# Shaping a nanobody against a nucleic acid-binding protein

The nanobody covers a largely helical surface of its target, a nucleic acid-binding protein, where lysines and arginines surround a hydrophobic patch and an exposed strand edge. All structures and binding effects here come from computation, with none measured.

Target sequence: MSDLKVVSNAGPLISLSSINQLNLLKLLFGTVFIPQAVYREVVILGDNRPGQTEVLKADWIRQLNVGSTAMSRLMLDKLDEGESESIVLASDLNADYIILDEKLARRKAKRIGLSVVGTLGIFLMAKKADHIQDVASLLADLEKTPFRMDNRIRLKILEKAGE

Starting nanobody: QVQLQESGGGLVQAGGSLRLSCAASGRIFDIIEMGWYRQAPGKERELVATILSDGYTEYADSVRGRFTIARDNAKNTVYLQMNSLNPEDTAVYYCNADLFNLKRYLYVDYWGQGTQVTVSS

The two are predicted to dock like this:
């Protein structure tokens, strides 16, 4: 199985949980790491929102602490705590992937050399690995959530998926 | 694998206008967004404006109402019309193409070399 090192921000966990697909991360990556700020946001302060129960129950999601010095430099770009800690953690681990959907966080991660995958990329990975059959169905489910999807990206995703 | 060619920078007096152009070539099918960023001396590169292939635009608050981004899809060229320029707009302006790499399932950026815009008071 995979020995990949993968870090996720809160957004992708919430989005995948909203459509009952958090398990795709386990199937693709085995273990996913999150920093304390992400765990606090999704589980501790979750207030019955999507992701709270799912992440709490996921023994394959591991919480790790991050160093404070790198955190202060990242906070200068106005990233939220979860985004900043996720990027620092991914850098500290030499992670194979960081899962981020927010554009500013995505840009920052790319500038320090991290490989950034988003929620929509997770669907393509899952289809290629035969964990799902129908990306179009997942996109339709995601459209029913607050997740914002660019229609042009949606079309490219479907084309790549052969749908 | 994408090449970006910028033009249109220069020196202009406060209150004036400039129009920047950025032509994309190469493997352009994967481009999902093009835009302009700028970097003033001693500052980090910041977003100015972006445009999707369907014409959807976003602007930084500091330029909203003064700058307009437009796209010519037939030429794969993006334009930034900059009106009512002030000295704080002085910076190197960079064209950016954001791609979703369909083979790696990753977001990838390409950048131009930059074009200097200088606004004198």
């Amino acid at each position: 199985m995979s020995d990949l090192k993968v870090v996720s921000n809160a957004g992708p966990l919430i989005s995948l949980s909203s459509i009952n697909q958090l398990n795709l991360l386990k199937l693709l990556f085995g273990t996913v790491f999150i920093p304390q700020a992400v765990y606090r946001e999704v589980v501790i302060l979750g207030d019955n929102r999507p992701g709270q129960t799912e992440v709490l129950k996921a023994d394959w999601i591991r919480q790790l602490n991050v160093g404070s010095t790198a955190m202060s430099r990242l906070m200068l770009d106005k990233l939220d705590e979860g985004e900043s800690e996720s990027i620092v953690l991914a850098s500290d681990l030499n992670a194979d992937y960081i899962i981020l959907d927010e554009k500013l966080a995505r840009r920052k991660a790319k500038r320090i050399g991290l490989s950034v995958v988003g929620t929509l990329g997770i669907f393509l990975m899952a289809k290629k690995a035969d964990h799902i059959q129908d990306v179009a169905s997942l996109l339709a489910d995601l459209e029913k959530t607050p997740f914002r999807m660019d229609n042009r990206i949606r079309l490219k995703i479907l084309e790549k998926a052969g749908e | 694998q994408v090449q970006l060619q910028e033009s249109g920078g220069g020196l202009v007096q406060a209150g004036g206008s400039l129009r920047l152009s950025c032509a994309a070539s190469g493997r352009i099918f994967d481009i999902i967004e093009m835009g302009w960023y700028r970097q003033a001396p001693g500052k980090e590169r910041e977003l100015v404006a972006t445009i999707l292939s369907d014409g959807y635009t976003e602007y930084a608050d500091s330029v909203r109402g003064r700058f307009t981004i437009a796209r010519d899809n037939a030429k794969n060229t993006v334009y930034l019309q900059m009106n009512s320029l002030n000295p704080e707009d002085t910076a190197v302006y960079y064209c950016n193409a954001d791609l979703f790499n369909l083979k790696r399932y990753l977001y990838v950026d390409y950048w131009g070399q930059g074009t200097q815009v200088t606004v004198s008071s």

Numbering is sequential along each chain rather than by an antibody scheme. Substituted residues belong to the binder, and their contact partners to the target. Each mutant is built from, and compared with, the incumbent, the best design so far.

## 1. D54G, D98K and L106N

Binder Asp54 has no steady partner, Asp98 forms salt bridges with target Arg106 and Lys110, and Leu106 rests on Tyr97, Ser115, Val116 and Val117. What do these substitutions do?

Result: Predicted binding is weaker, with no reliable pose. Lysine would face positive charges and asparagine a largely hydrophobic patch, so either could be responsible.

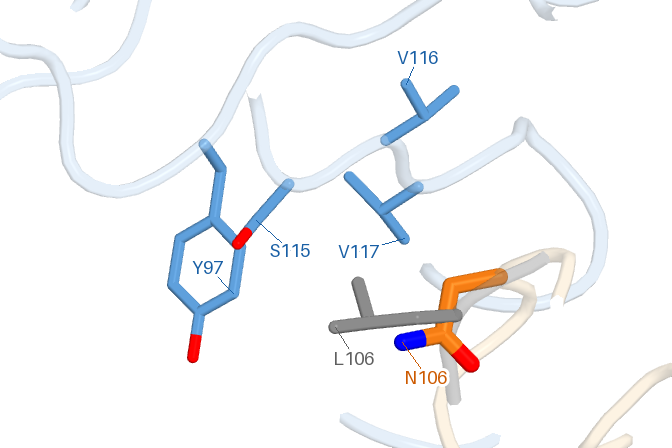
L106N, laid onto the earlier pose near target Tyr97 and Ser115 to Val117, with the old side chain gray, the new orange and the target blue. In every panel, a dashed line is a polar contact in that particular model; some don't hold up in repeat predictions, and the text doesn't count them.

## 2. L106F

Binder Leu106, in CDR3, lies against target Tyr97 and the Ser115 to Val117 strand. How does phenylalanine compare?

Result: The mutant has weaker predicted binding and an uncertain pose. Both side chains are hydrophobic, which suggests that the ring's size or shape fits poorly.

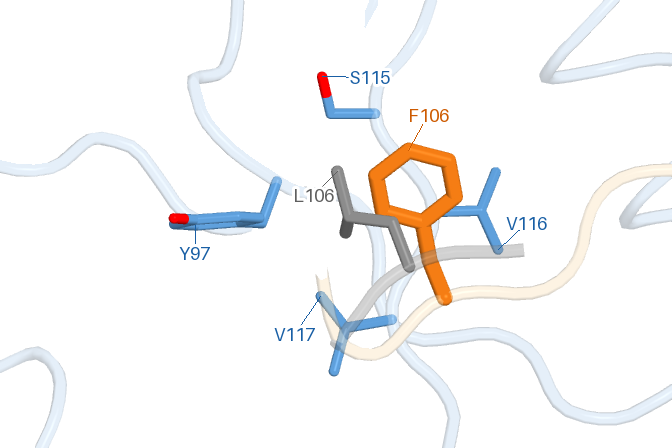
L106F beside target Tyr97, Ser115, Val116 and Val117.

## 3. D54E and Y107D

Binder Asp54 lacks a lasting contact, while Tyr107 leans on target Arg106 and shares a backbone hydrogen bond with Val116. What follows from this pair?

Result: Predicted binding weakens, and no pose can be trusted. Losing the aromatic ring may outweigh any attraction to arginine, although D54E is not tested separately.

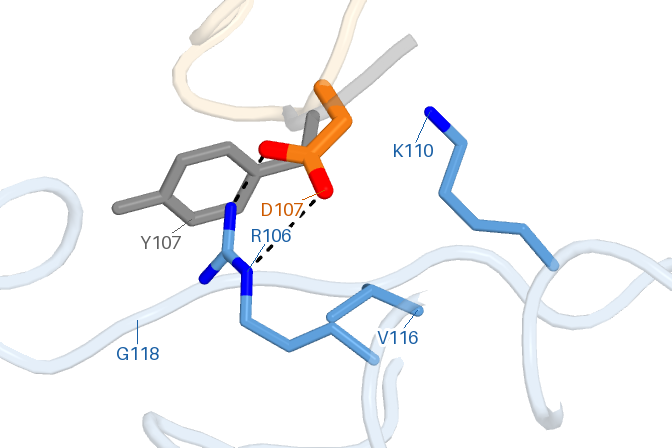
Y107D with target Arg106, Lys110, Val116 and Gly118.

## 4. L102F and Y105N

In CDR3, Leu102 touches target Lys160, and Tyr105 covers Leu124 and Met125. What happens when one position gains a ring and the other loses one?

Result: Binding is predicted to be weaker, without a dependable pose. Asparagine probably covers the hydrophobic patch poorly, but the bulkier Phe102 could also contribute.

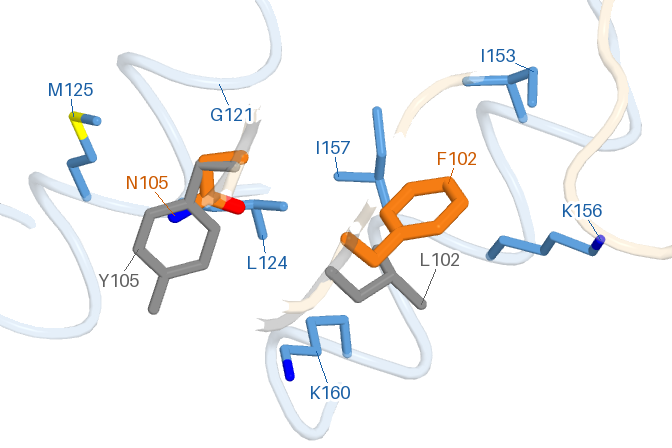
Y105N and L102F near target Leu124, Met125 and Lys160.

## 5. L52I, D98A and Y105R

Binder Leu52 grazes target Asp150, Asp98 pairs with Arg106 and Lys110, and Tyr105 sits on Leu124 and Met125. How does this combination fare?

Result: Predicted binding is weaker and the placement unresolved. Removing an acid and adding a base plausibly both work against this positive surface.

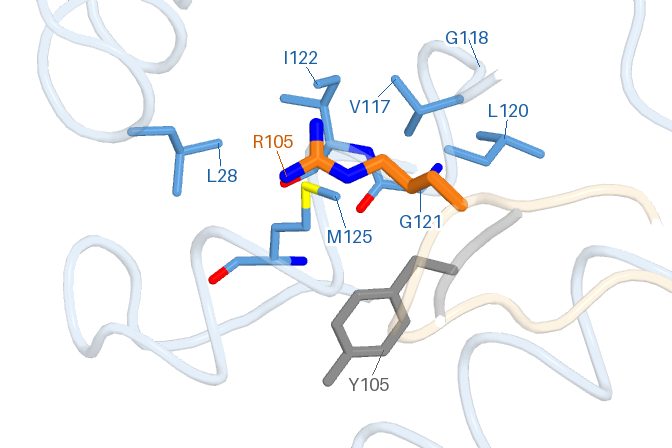
Y105R, laid onto the earlier pose, near target Val117, Gly121 and Met125.

## 6. D30T and Y105F

Binder Asp30, in CDR1, only brushes target Lys156, and Tyr105 contacts Leu124 and Met125. What do threonine and phenylalanine bring?

Result: Predicted binding is far stronger, and this mutant becomes the incumbent. Thr30 nestles against Ile153 and Lys156, while Phe105 keeps tyrosine's contacts and adds Lys128 and Lys160. Binder Phe29 trades its backbone hydrogen bond to Lys156 for packing. Better nonpolar contact is the likely reason, though neither substitution can be credited alone.

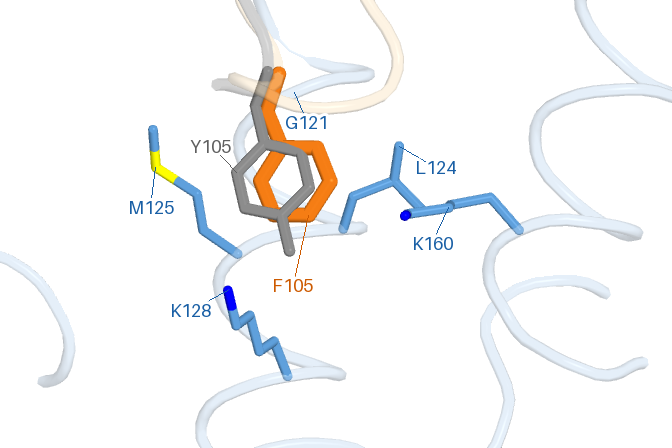
Y105F among target Gly121, Leu124, Met125, Lys128 and Lys160.

## 7. D98E

Binder Asp98 bridges target Arg106 and Lys110. Does one more methylene matter?

Result: It gives much stronger predicted binding and is carried forward. Glu98 keeps both salt bridges and also packs against Lys110, and binder Glu58 gains a bridge to target Arg107. The longer reach may let the charged surfaces settle together more comfortably.

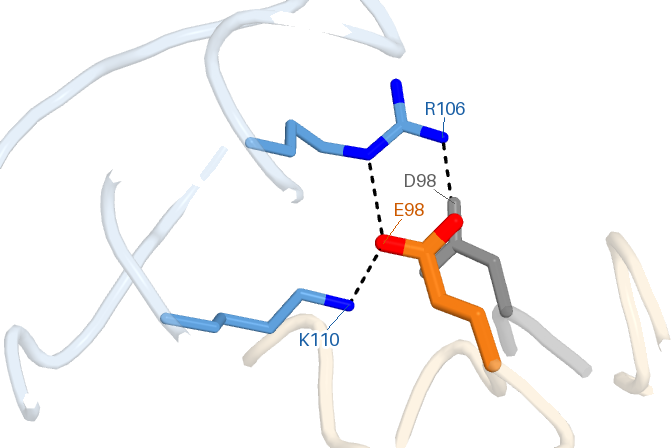
D98E with target Arg106 and Lys110.

## 8. F105Y and L106N

Binder Phe105 spans target Gly121, Leu124, Met125, Lys128 and Lys160, and Leu106 covers Tyr97, Val116 and Val117. What do more polar side chains do here?

Result: Predicted binding is far weaker. Tyr105 loses Lys128, Asn106 only skims the strand, and CDR1 gives up backbone hydrogen bonds to target Arg152 and Thr30's contact with Lys156. Both positions probably favor nonpolar groups, but their shares of the loss are unknown.

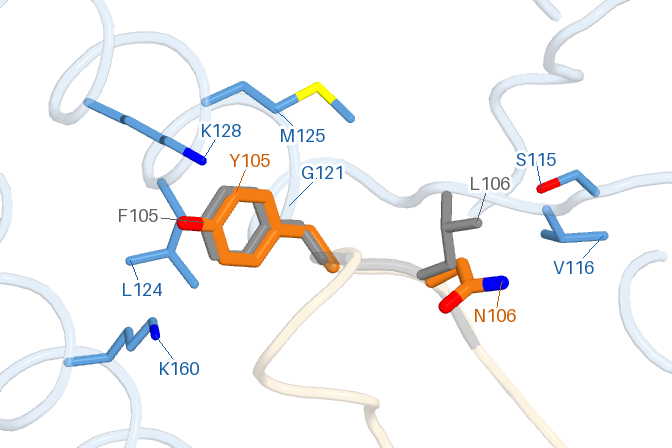
F105Y and L106N near target Val116, Leu124, Met125 and Lys128.

## 9. F29D, T30S and N101D

Binder Phe29 now hydrogen-bonds through its backbone to target Arg152 and lies on Lys156. Thr30 touches Ile153 and Lys156, and Asn101 has no steady partner. What changes?

Result: Predicted binding is about the same, so the incumbent stays. Asp29 adds a salt bridge to Lys156, Ser30 retains only a faint touch on Ile153, and Asp101 finds no partner. Gain and loss may cancel.

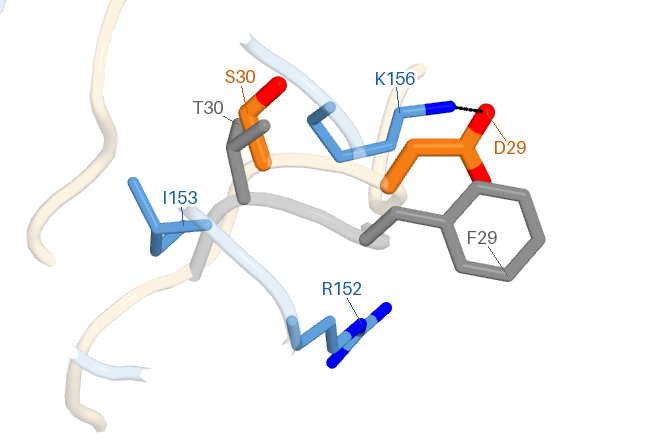
F29D and T30S beside target Arg152, Ile153 and Lys156.

## 10. I32L, L52E and S53Y

Binder Ile32 contacts target Ile153. In CDR2, Leu52 now grazes Lys103, and Ser53 hydrogen-bonds to Asp150 and Arg152. How does this trio compare?

Result: With stronger predicted binding, the mutant takes over as incumbent. Leu32 stays on Ile153, Glu52 forms a salt bridge with Lys103, and Tyr53 exchanges serine's hydrogen bonds for packing on Arg152. Binder Tyr37 gains a hydrogen bond to target Arg111. The new charge pair and the ring against arginine are plausible contributors, neither tested alone.

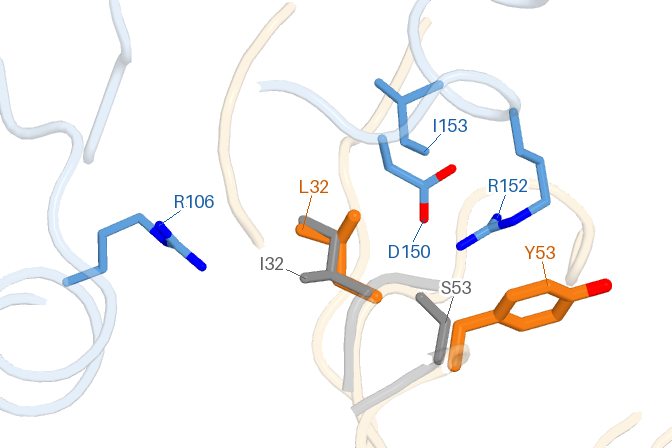
S53Y and I32L near target Asp150, Arg152 and Ile153.

## 11. D109E

Binder Asp109 lies against target Lys110 in a salt bridge. What does lengthening this acid do?

Result: Predicted binding is essentially unchanged, and Asp109 stays. Glu109 touches Lys110 and Arg111 but moves its bridge to Arg111, while binder Phe100 loses target Ile157. Swapping one partner for another apparently gains nothing.

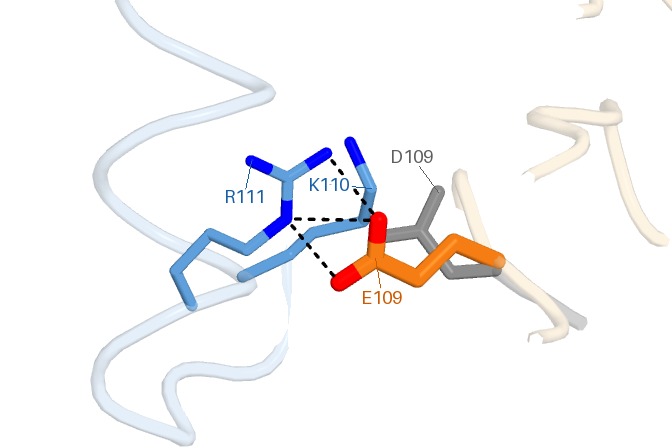
D109E with target Lys110 and Arg111.

## 12. F29I and L32G

Binder Phe29 engages target Arg152 and Lys156, and Leu32 rests on Ile153. What is the effect of two smaller residues?

Result: The pair weakens predicted binding. Ile29 preserves both contacts, whereas Gly32 leaves Ile153 and scarcely reaches Arg152. Lost packing and added flexibility at position 32 are the likelier causes.

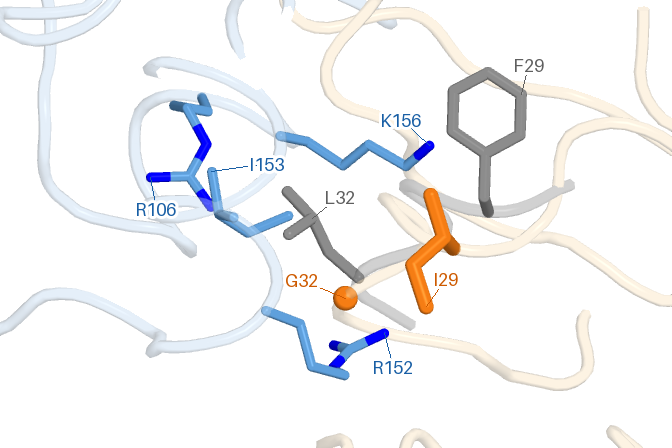
F29I and L32G near target Arg152, Ile153 and Lys156.

## 13. E58V

Binder Glu58 forms salt bridges with target Lys103 and Arg107. How does valine do in its place?

Result: Predicted binding is weaker. Val58 makes no lasting contact, and binder Tyr37 loses its hydrogen bond to target Arg111. This single substitution suggests that the acid helps hold the basic helix.

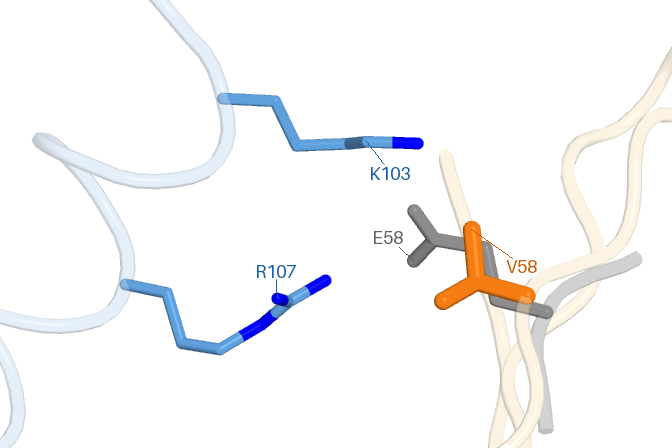
E58V with target Lys103 and Arg107.

## 14. I31H

Binder Ile31 meets target Arg152 through a backbone hydrogen bond. Does its side chain matter?

Result: Histidine yields weaker predicted binding. The hydrogen bond survives, so the contacts do not explain the loss.

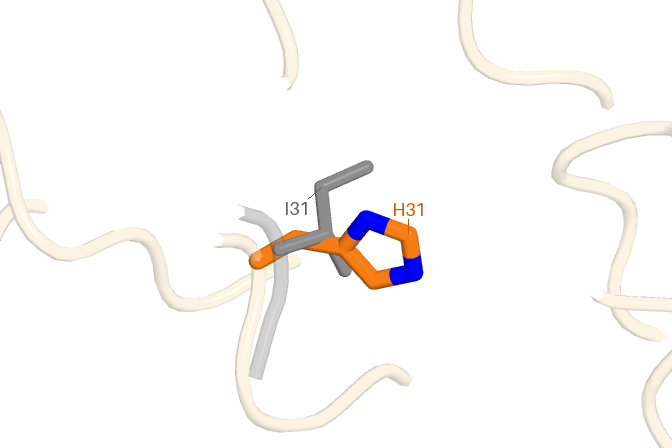
I31H, with no target residue near enough to be drawn.

## 15. F29D, E33D and K103E

Binder Phe29 engages target Arg152 and Lys156, and Glu33 bridges target Lys103 and Arg107. The binder's own Lys103 has no steady partner. What does this more acidic mutant do?

Result: Predicted binding holds level, and the incumbent remains. Asp29 bridges to Lys156 and Glu103 to Lys160, but Asp33 pairs only with target Lys103. The binder also loses Glu58's bridge to that lysine and Tyr37's bond to Arg111, perhaps offsetting the gains.

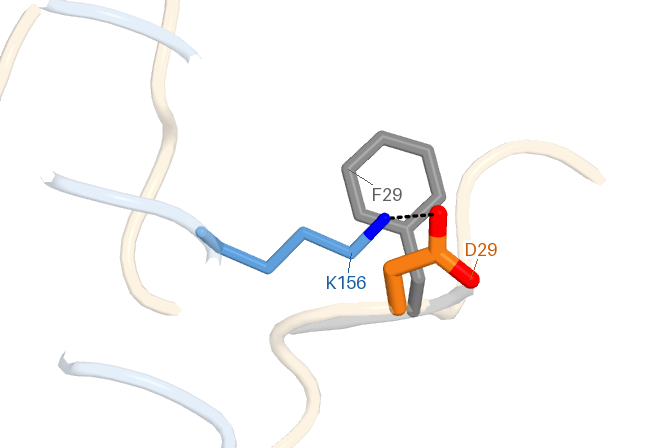
F29D beside target Lys156.

## 16. F29D, Y53R and D54G

Binder Phe29 contacts target Arg152 and Lys156, Tyr53 lies on Arg152, and Asp54 has no regular partner. What is the net effect?

Result: There is no clear change in predicted binding, and nothing is kept. Asp29 bridges to Lys156 but loses the backbone bond to Arg152. Arg53 packs against Arg152 despite their like charges, Gly54 stays unengaged, and binder Tyr37 loses Arg111. The new bridge may balance these costs.

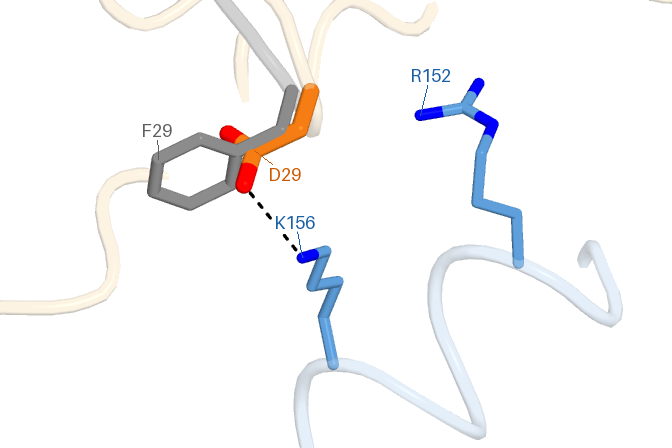
F29D with target Arg152 and Lys156.

## 17. E33N and L102Y

Binder Glu33 pairs with target Lys103 and Arg107, while Leu102 touches Lys156 and Lys160. How do asparagine and tyrosine fare?

Result: Binding is predicted to be weaker. Asn33 loses both bridges. Tyr102 adds Ile157 and binder Leu106 gains Ser115, but binder Phe100, Phe105 and Glu98 lose packing on Ile157, Lys160 and Lys110, respectively. Lost charge and crowding by the ring could both contribute.

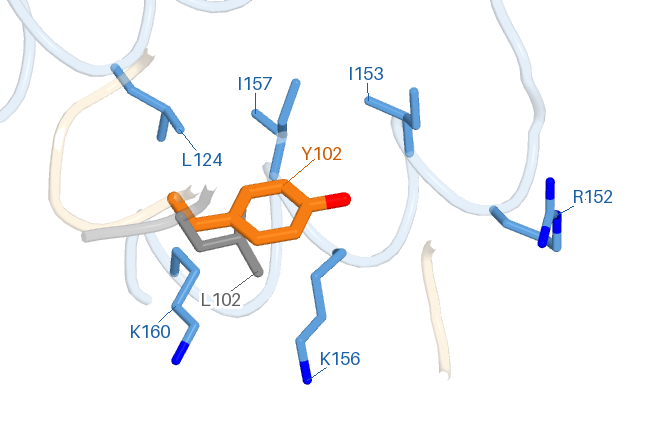
L102Y near target Lys156, Ile157 and Lys160.

## What this target wants

The best design is mutant 10, carrying D30T, I32L, L52E, S53Y, D98E and Y105F. It has a confidently modelled interface and far stronger predicted binding than the start.

Final nanobody: QVQLQESGGGLVQAGGSLRLSCAASGRIFTILEMGWYRQAPGKERELVATIEYDGYTEYADSVRGRFTIARDNAKNTVYLQMNSLNPEDTAVYYCNAELFNLKRFLYVDYWGQGTQVTVSS

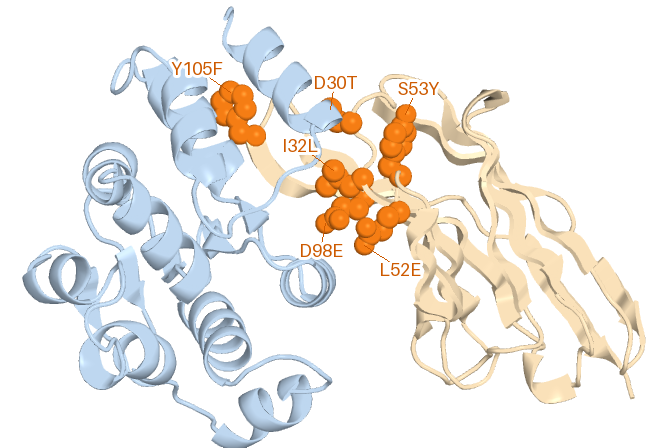
The final complex, with the target pale blue, the binder pale orange and the substituted side chains as orange spheres.

The predictions favor acids facing the target's basic helix: binder Glu33, Glu52 and Glu58 around Lys103 and Arg107, Glu98 at Arg106 and Lys110, and either acid at position 109. Glutamate does much better than aspartate at 98.

They also favor nonpolar CDR3 side chains, with Phe100 and Phe105 over target Gly121 and Leu124, Leu102 against Lys156 and Lys160, and Leu106 on the strand that Tyr107 joins through its backbone. Binder Thr30, Leu32 and Tyr53 cover target Arg152, Ile153 and Lys156, while position 29 appears tolerant.

The predictions argue against phenylalanine at 106, valine at 58 and histidine at 31. On the less direct evidence of combined substitutions, they also disfavor losing the acid at 33 or 98, polar residues at 105 or 106, aspartate at 107 and glycine at 32. Extra salt bridges bring no predicted gain in the mutants that give up other contacts.